Fitting a minibinder to a TetR C-terminal domain

How can a small helical protein cover a greasy surface while accommodating the charges scattered around it? The target, a TetR transcriptional regulator C-terminal domain-containing protein (Proteobacteria type) from Hyphomicrobiales, poses this problem with a site that mixes leucines and phenylalanines with small glycines and charged arginines.

Target sequence: MLTRLGKAFVEFLCQPSGISPLRTVMSIAERMPEVGRSFYEAGPMCGITRLGAHLDAQVEARVLKIEDTEVAAAQALDSCQSTMFKPLLFNAGGAPTEERVAYVVGIAVRTFLAAYQRR

Starting binder, 73 residues: SPYKEEIKGLIKGIDKLAKKAKNPKDKEELKKAKKALKKLKKMAEKSDDDELFAAVIAYFRFFIFFFDFDLNN

Computed backbone of the complex, before any changes:
Amino acid sequence: MLTRLGKAFVEFLCQPSGISPLRTVMSIAERMPEVGRSFYEAGPMCGITRLGAHLDAQVEARVLKIEDTEVAAAQALDSCQSTMFKPLLFNAGGAPTEERVAYVVGIAVRTFLAAYQRR
Amino acid sequence: SPYKEEIKGLIKGIDKLAKKAKNPKDKEELKKAKKALKKLKKMAEKSDDDELFAAVIAYFRFFIFFFDFDLNN
């Protein structure tokens, strides 16, 4: 589940139709902080909360041991986009290949499970 | 305008999710999101602010992505 989500999330973030609006929200957040806050709370934070609820279920099932599932969810999503999303955001690189996405997401998931998988 | 067509697509995306959703709480949340999207679209049109249109689009793309993934898992 986490690998599928990580791959889908990176592909979603890196779509050209998604990158341009994100640059715009970031550029106006200073002059329109209510818009910036509303975007974060209903977009990224909504995703973190939903993944966190899934992780709560895994902790309850004793598959994972996590002290703070909201932080863990946020870090999982953040780590999946490493080296791929920010270059696109700053127009400093091209879209990542499927192989590159799978590679980076694989590292992120392995790191997550090393930290949180119950023994 | 390209923003209006993209927002139309987002509304259709919410409608598809609402048909997929099985419990009343998910359906209610999607109905609220659709109303919010229509209200934000109207505000952006009134102000003629392309940056506000872009923010609305970014917001609903994230909402639809996470909601769709959650419904499939």

Each effect described rests on a model's assessment of the interface, so structures and outcomes alike are computed, not measured. Every round alters the incumbent, the best design so far, and is compared with it. Changes carry forward only where stated.

Round 1. What does A54D+F69N do? Prediction: The pair is predicted to diminish binding. It puts polar side chains in place of nonpolar ones in the binder's helix 3 and the following loop. Neither design can be placed reliably on the target, so contacts offer no explanation.

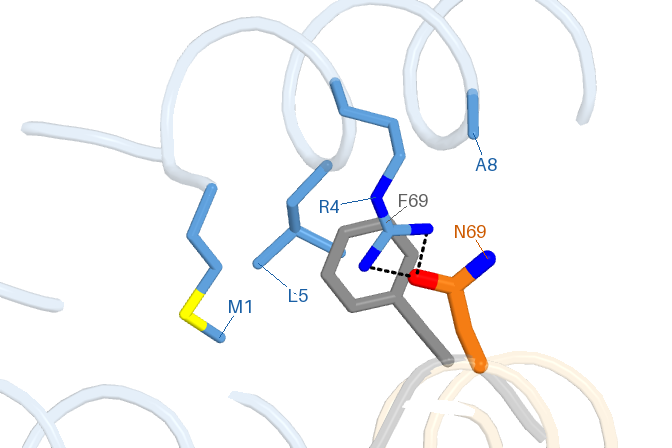
F69N near target M1, R4, L5 and A8, with the old side chain gray, the new one orange and target residues blue. In every panel, a dashed line is a polar contact in that particular model; the text counts only contacts that most of the models share.

Round 2. What about E51Q, which removes a charge from helix 3? Prediction: Predicted affinity stays about level. The binder's position remains uncertain, and the starting design is still the incumbent.

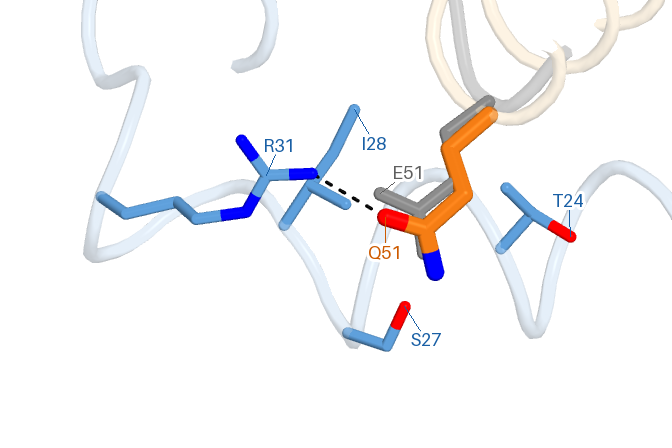
E51Q beside target T24, S27, I28 and R31.

Round 3. How does Y59I, also in helix 3, fare? Prediction: This design is predicted to bind far better and becomes the incumbent. The binder now takes a defined position, with I59 against target S38 and F39. A compact, branched hydrocarbon may fit where the long tyrosine kept the helix from settling.

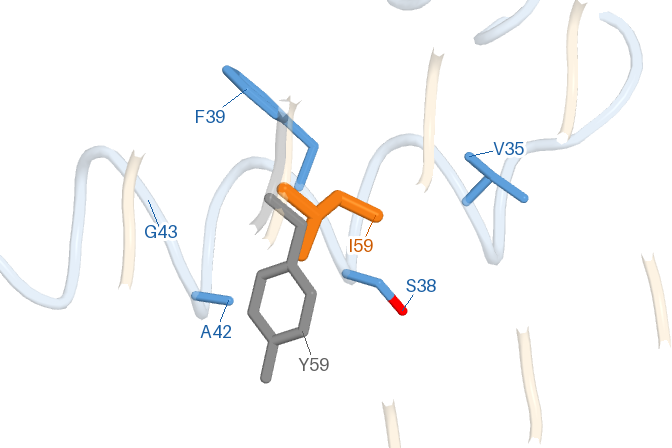
Y59I with target V35, S38, F39, A42 and G43.

Round 4. Does L71I in the end loop matter? Prediction: It is predicted to be tolerated, without benefit. Neither isomer keeps steady contact with the target. Elsewhere, binder F63 and F67 gain contacts with target A42 and C46 respectively, while binder N73 loses a hydrogen bond to target R4.

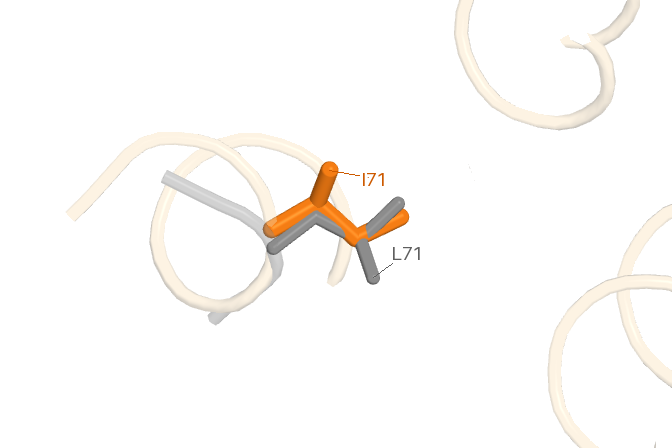
L71I, with no target residue near enough to draw.

Round 5. What happens when F62W enlarges a ring on helix 3? Prediction: Predicted affinity increases, and the change is kept. W62 retains the phenylalanine's contacts with target F12, L13, L22, F39, G43 and P44 and also reaches F9. The broader ring probably fills this hydrophobic pocket more completely. Binder F63 also picks up target A42.

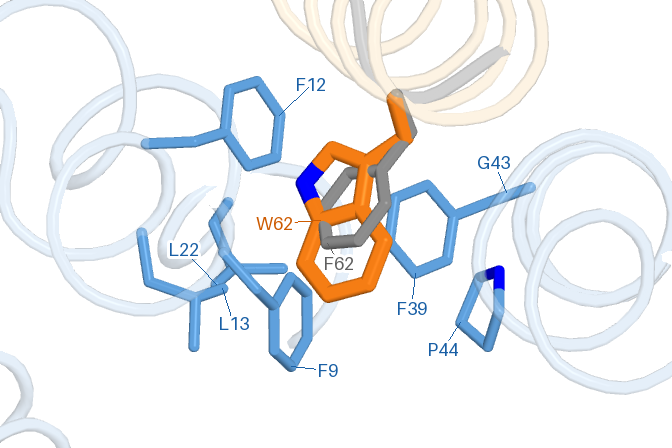
F62W among target F9, F12, L13, L22 and F39.

Round 6. How does helix 3 respond to A54I+A58P? Prediction: The result is expected to be a weaker binder. I54 keeps target T24 and adds P21, while P58 keeps target P21 and F39 and adds V25. These gains do not explain the loss. Proline lacks the backbone NH that a helix needs and may distort it, but neither change is tested alone.

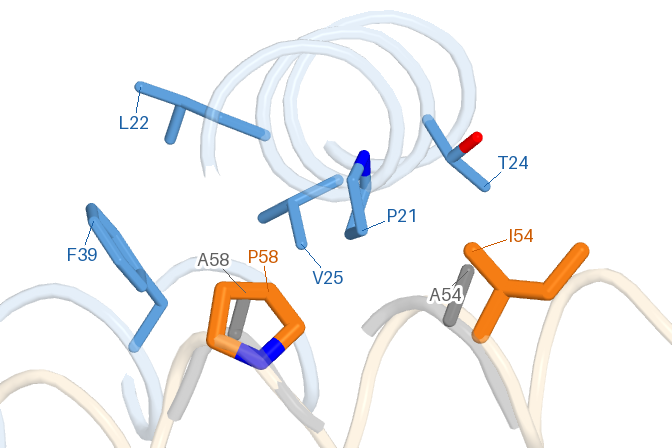
A54I+A58P facing target P21, T24, V25 and F39.

Round 7. What does a hydroxyl do in F67Y, late in helix 3? Prediction: Binding is expected to be much the same. F67 lies against target R50; tyrosine does too, while hydrogen bonding to it and touching target C46. The new bond may only repay the cost of taking polar groups out of water.

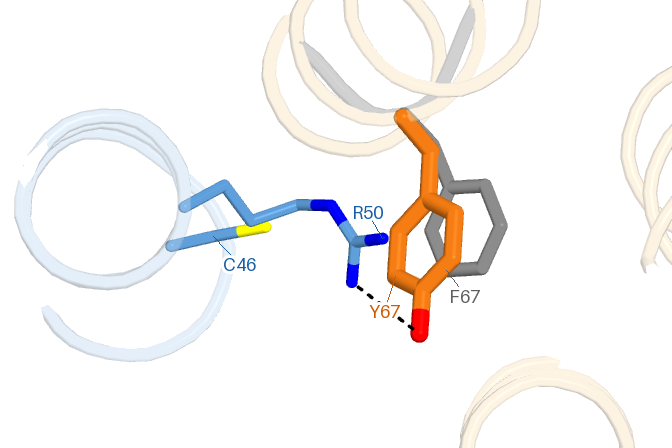
F67Y beside target C46 and R50.

Round 8. What follows from D26K, a charge reversal in helix 2? Prediction: The reversal is predicted to be tolerated. D26 forms a salt bridge with target R50, whereas lysine finds no lasting partner. The bridge may be worth little, or new contacts elsewhere, with target M1, G18 and P21, may offset its loss.

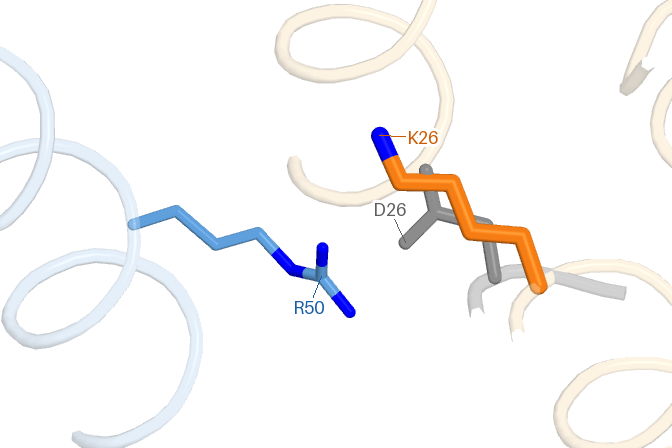
D26K near target R50.

Round 9. How does R61E+F66Y in helix 3 compare? Prediction: It is predicted to bind far worse. Position 61 stays against target F12 but loses its hydrogen bond to Q15. Position 66 keeps target F9, G43 and G47 and trades L77 for L5. The lost bond or a hydroxyl in greasy surroundings could be responsible, and this round cannot separate them.

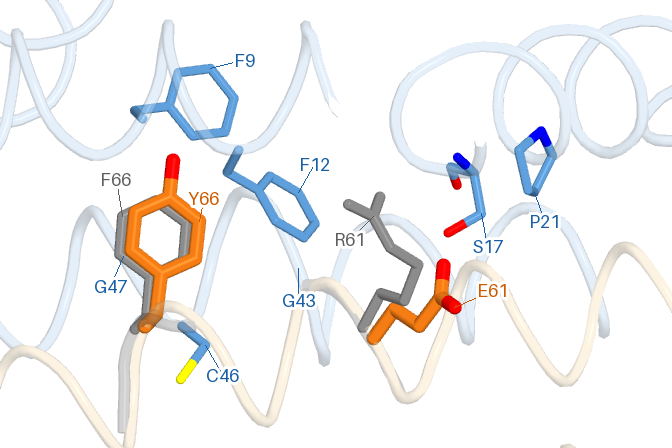
R61E+F66Y with target F9, F12, G43 and G47 among the neighbors.

Round 10. What comes of F65L in helix 3? Prediction: Predicted affinity decreases sharply. F65 nestles among target L5, A8, F9 and F12, and with leucine the binder no longer has a dependable placement. Hydrophobicity alone seems insufficient here, and the ring's reach and flat face probably matter.

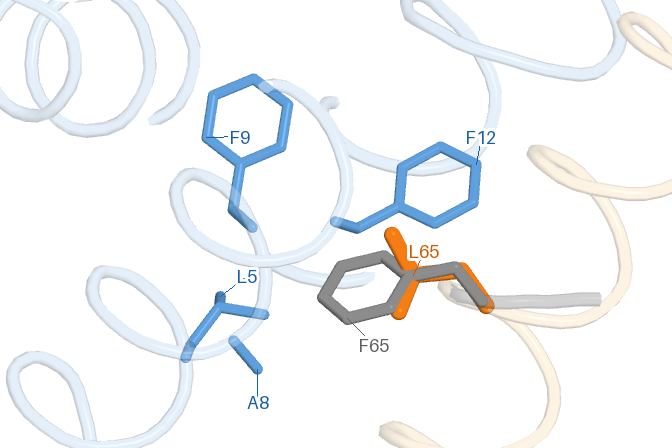
F65L against target L5, A8, F9 and F12.

Round 11. And F66H, one position along? Prediction: This change is predicted to be damaging. Histidine keeps target F9 and G47 but gives up G43 and L77, and binder W62 loses target L22. A smaller, polar ring appears to suit this nonpolar patch poorly.

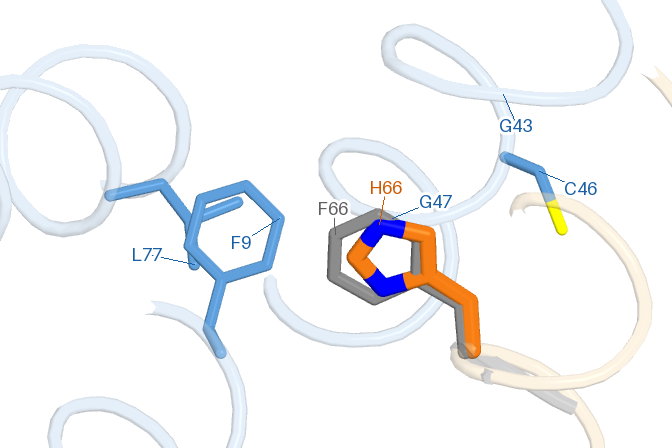
F66H with target F9, G43, C46, G47 and L77.

Round 12. What if F67M replaces a ring with a flexible chain? Prediction: The change is predicted to boost binding and joins the incumbent. M67 keeps target R50 and adds C46, although binder W62 loses target L22. Tyrosine also reached that cysteine without benefit, so the advantage may lie in how methionine adapts to the surface.

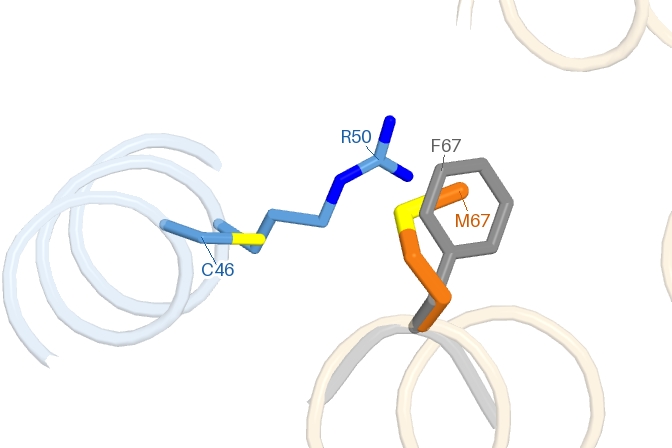
F67M next to target C46 and R50.

Round 13. What is the effect of F63H in helix 3? Prediction: A stronger binder is expected, and H63 carries forward. Like phenylalanine, it rests against target A42 and C46, but it also hydrogen bonds to the A42 backbone. It likely helps by satisfying a polar group while preserving the packing.

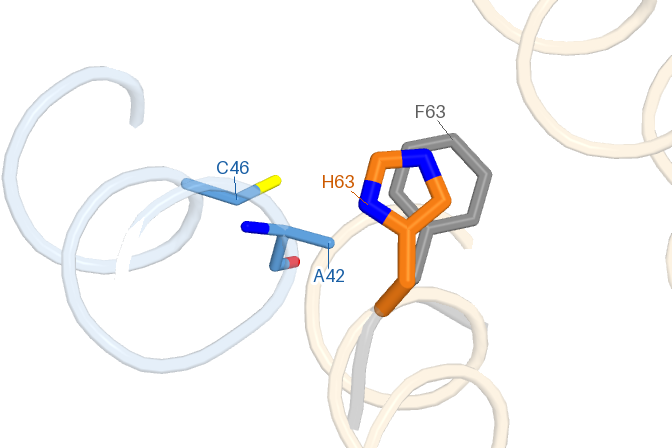
F63H alongside target A42 and C46.

Round 14. Where does A58W+F65I, both in helix 3, lead? Prediction: The pair is predicted to diminish binding greatly. A58 touches target P21, V25 and F39; tryptophan loses V25, spreads onto target F12, G18, L22 and P44, and hydrogen bonds to the G18 backbone. I65 retains only target F12. The binder shifts, breaking salt bridges to target R31 and R50. Added bulk at 58, the missing ring at 65, or both may be the cause.

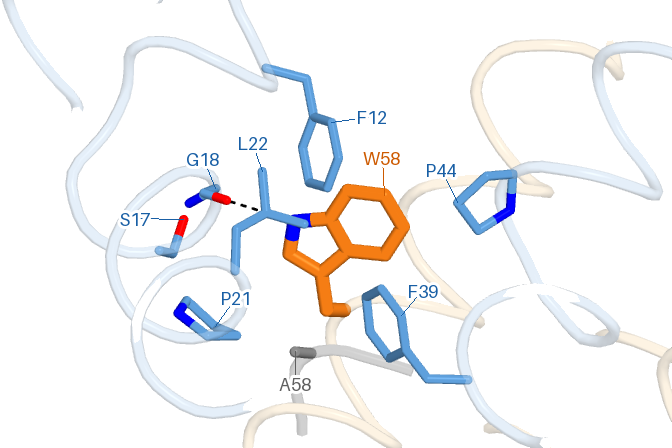
A58W amid target F12, G18, P21, L22, F39 and P44.

Round 15. What do lysines in helices 1 and 2, I11K+A36K, bring? Prediction: Together they are predicted to be advantageous, and both are kept. Neither original residue holds a target contact; K11 makes none either, and K36 only grazes target S38. Elsewhere, the backbones of binder F66 and D70 gain hydrogen bonds to target R50 and R4 respectively, while binder E29 and D70 lose salt bridges to target R50. Direct contacts do not explain the gain, and neither lysine can be credited alone.

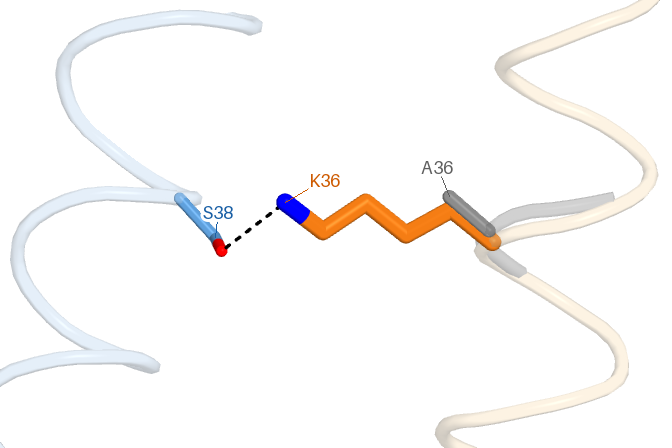
A36K near target S38.

Round 16. What does F65I do by itself? Prediction: The design is expected to be a much weaker binder. Isoleucine holds target F12 but loses L5, A8 and F9, and contacts with target P21, T24 and V25 lapse further along the helix. As with leucine, an aliphatic chain seems unable to replace the ring. This could account for round 14, leaving the effect of A58W unknown.

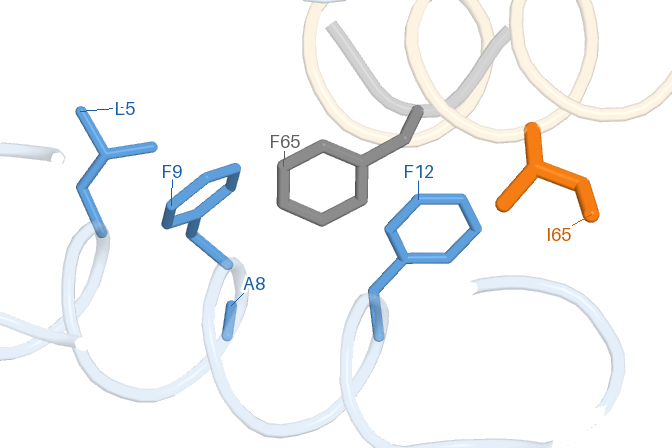
F65I facing target L5, A8, F9 and F12.

Round 17. How does F69M in the end loop turn out? Prediction: Predicted affinity hardly moves. Phenylalanine covers target R4, L5 and A8, and methionine only L5. A new salt bridge from binder D70 to target R4 may help compensate.

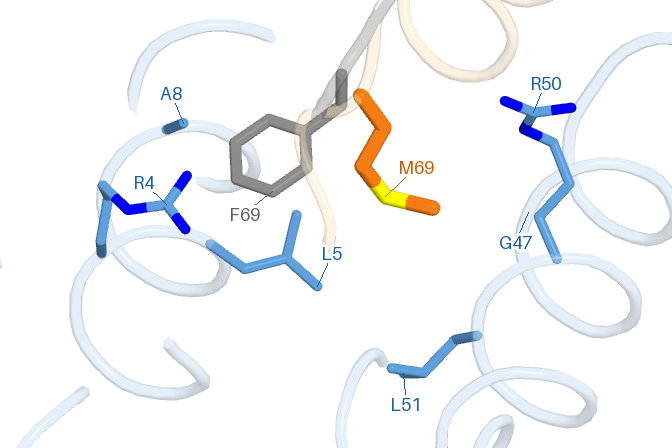
F69M with target R4, L5, A8, G47, R50 and L51.

Round 18. What happens with an amide in helix 3, F66N? Prediction: The variant is predicted to bind worse. Asparagine hydrogen bonds to the backbone of target A42 and G43 and touches C46, but abandons the ring's packing against target F9, G43, G47 and L77. Binder H63 also loses its bond to target A42. As with histidine here, polarity seems a poor exchange for nonpolar coverage.

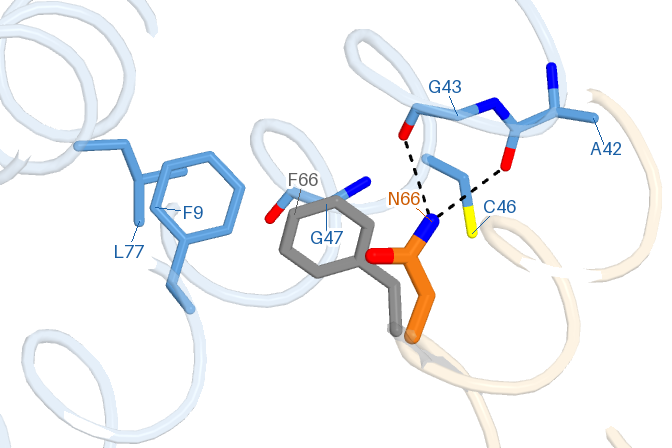
F66N among target F9, A42, G43, C46, G47 and L77.

Round 19. What does L71I do in the present incumbent? Prediction: It is again predicted to be neutral and is not kept. L71 now meets target M1, R50, L51 and H54, and isoleucine retains all but R50. The loop apparently accommodates either shape.

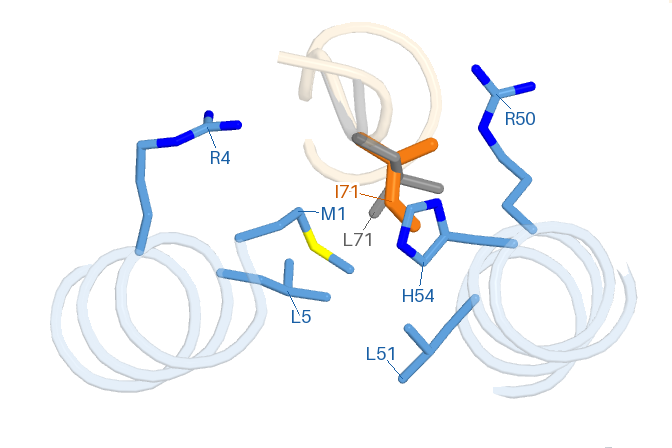
L71I near target M1, R50, L51 and H54.

The best design overall carries I11K+A36K+Y59I+F62W+F63H+F67M. It has a confidently modelled interface and is predicted to bind far better than the start.

Final sequence: SPYKEEIKGLKKGIDKLAKKAKNPKDKEELKKAKKKLKKLKKMAEKSDDDELFAAVIAIFRWHIFFMDFDLNN

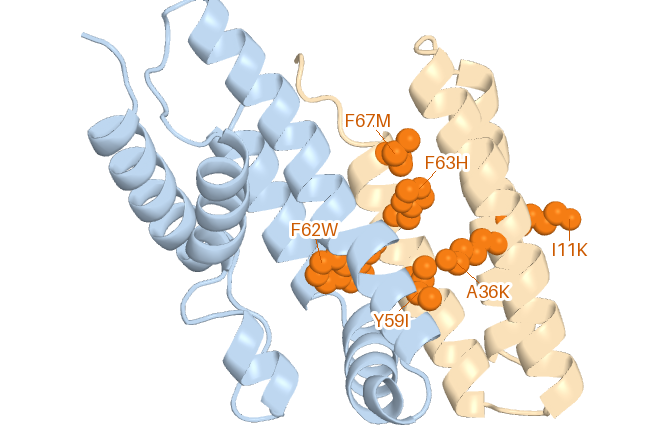
The final complex, with the target pale blue, the binder pale orange and side chains that differ from the start as orange spheres.

For this target, the predictions favor an interface carried by a largely hydrophobic face of binder helix 3. They favor compact isoleucine at 59 against target S38 and F39, tryptophan at 62 in the pocket between target F12 and F39, and phenylalanines at 65 and 66 around target F9. Beside these, they prefer histidine at 63, bonding to the target A42 backbone, and flexible methionine at 67 against target C46 and R50. Lysines at binder 11 and 36 are favored as a pair, for unclear reasons, while binder 26, 69 and 71 accept the replacements tried.

The predictions argue against tyrosine at binder 59, leucine or isoleucine at 65, and polar side chains at 66. A54I+A58P and R61E+F66Y are disfavored as pairs, so the two alanines and R61 are safer retained. An added hydrogen bond is no guarantee of better predicted binding, especially when it costs nonpolar packing.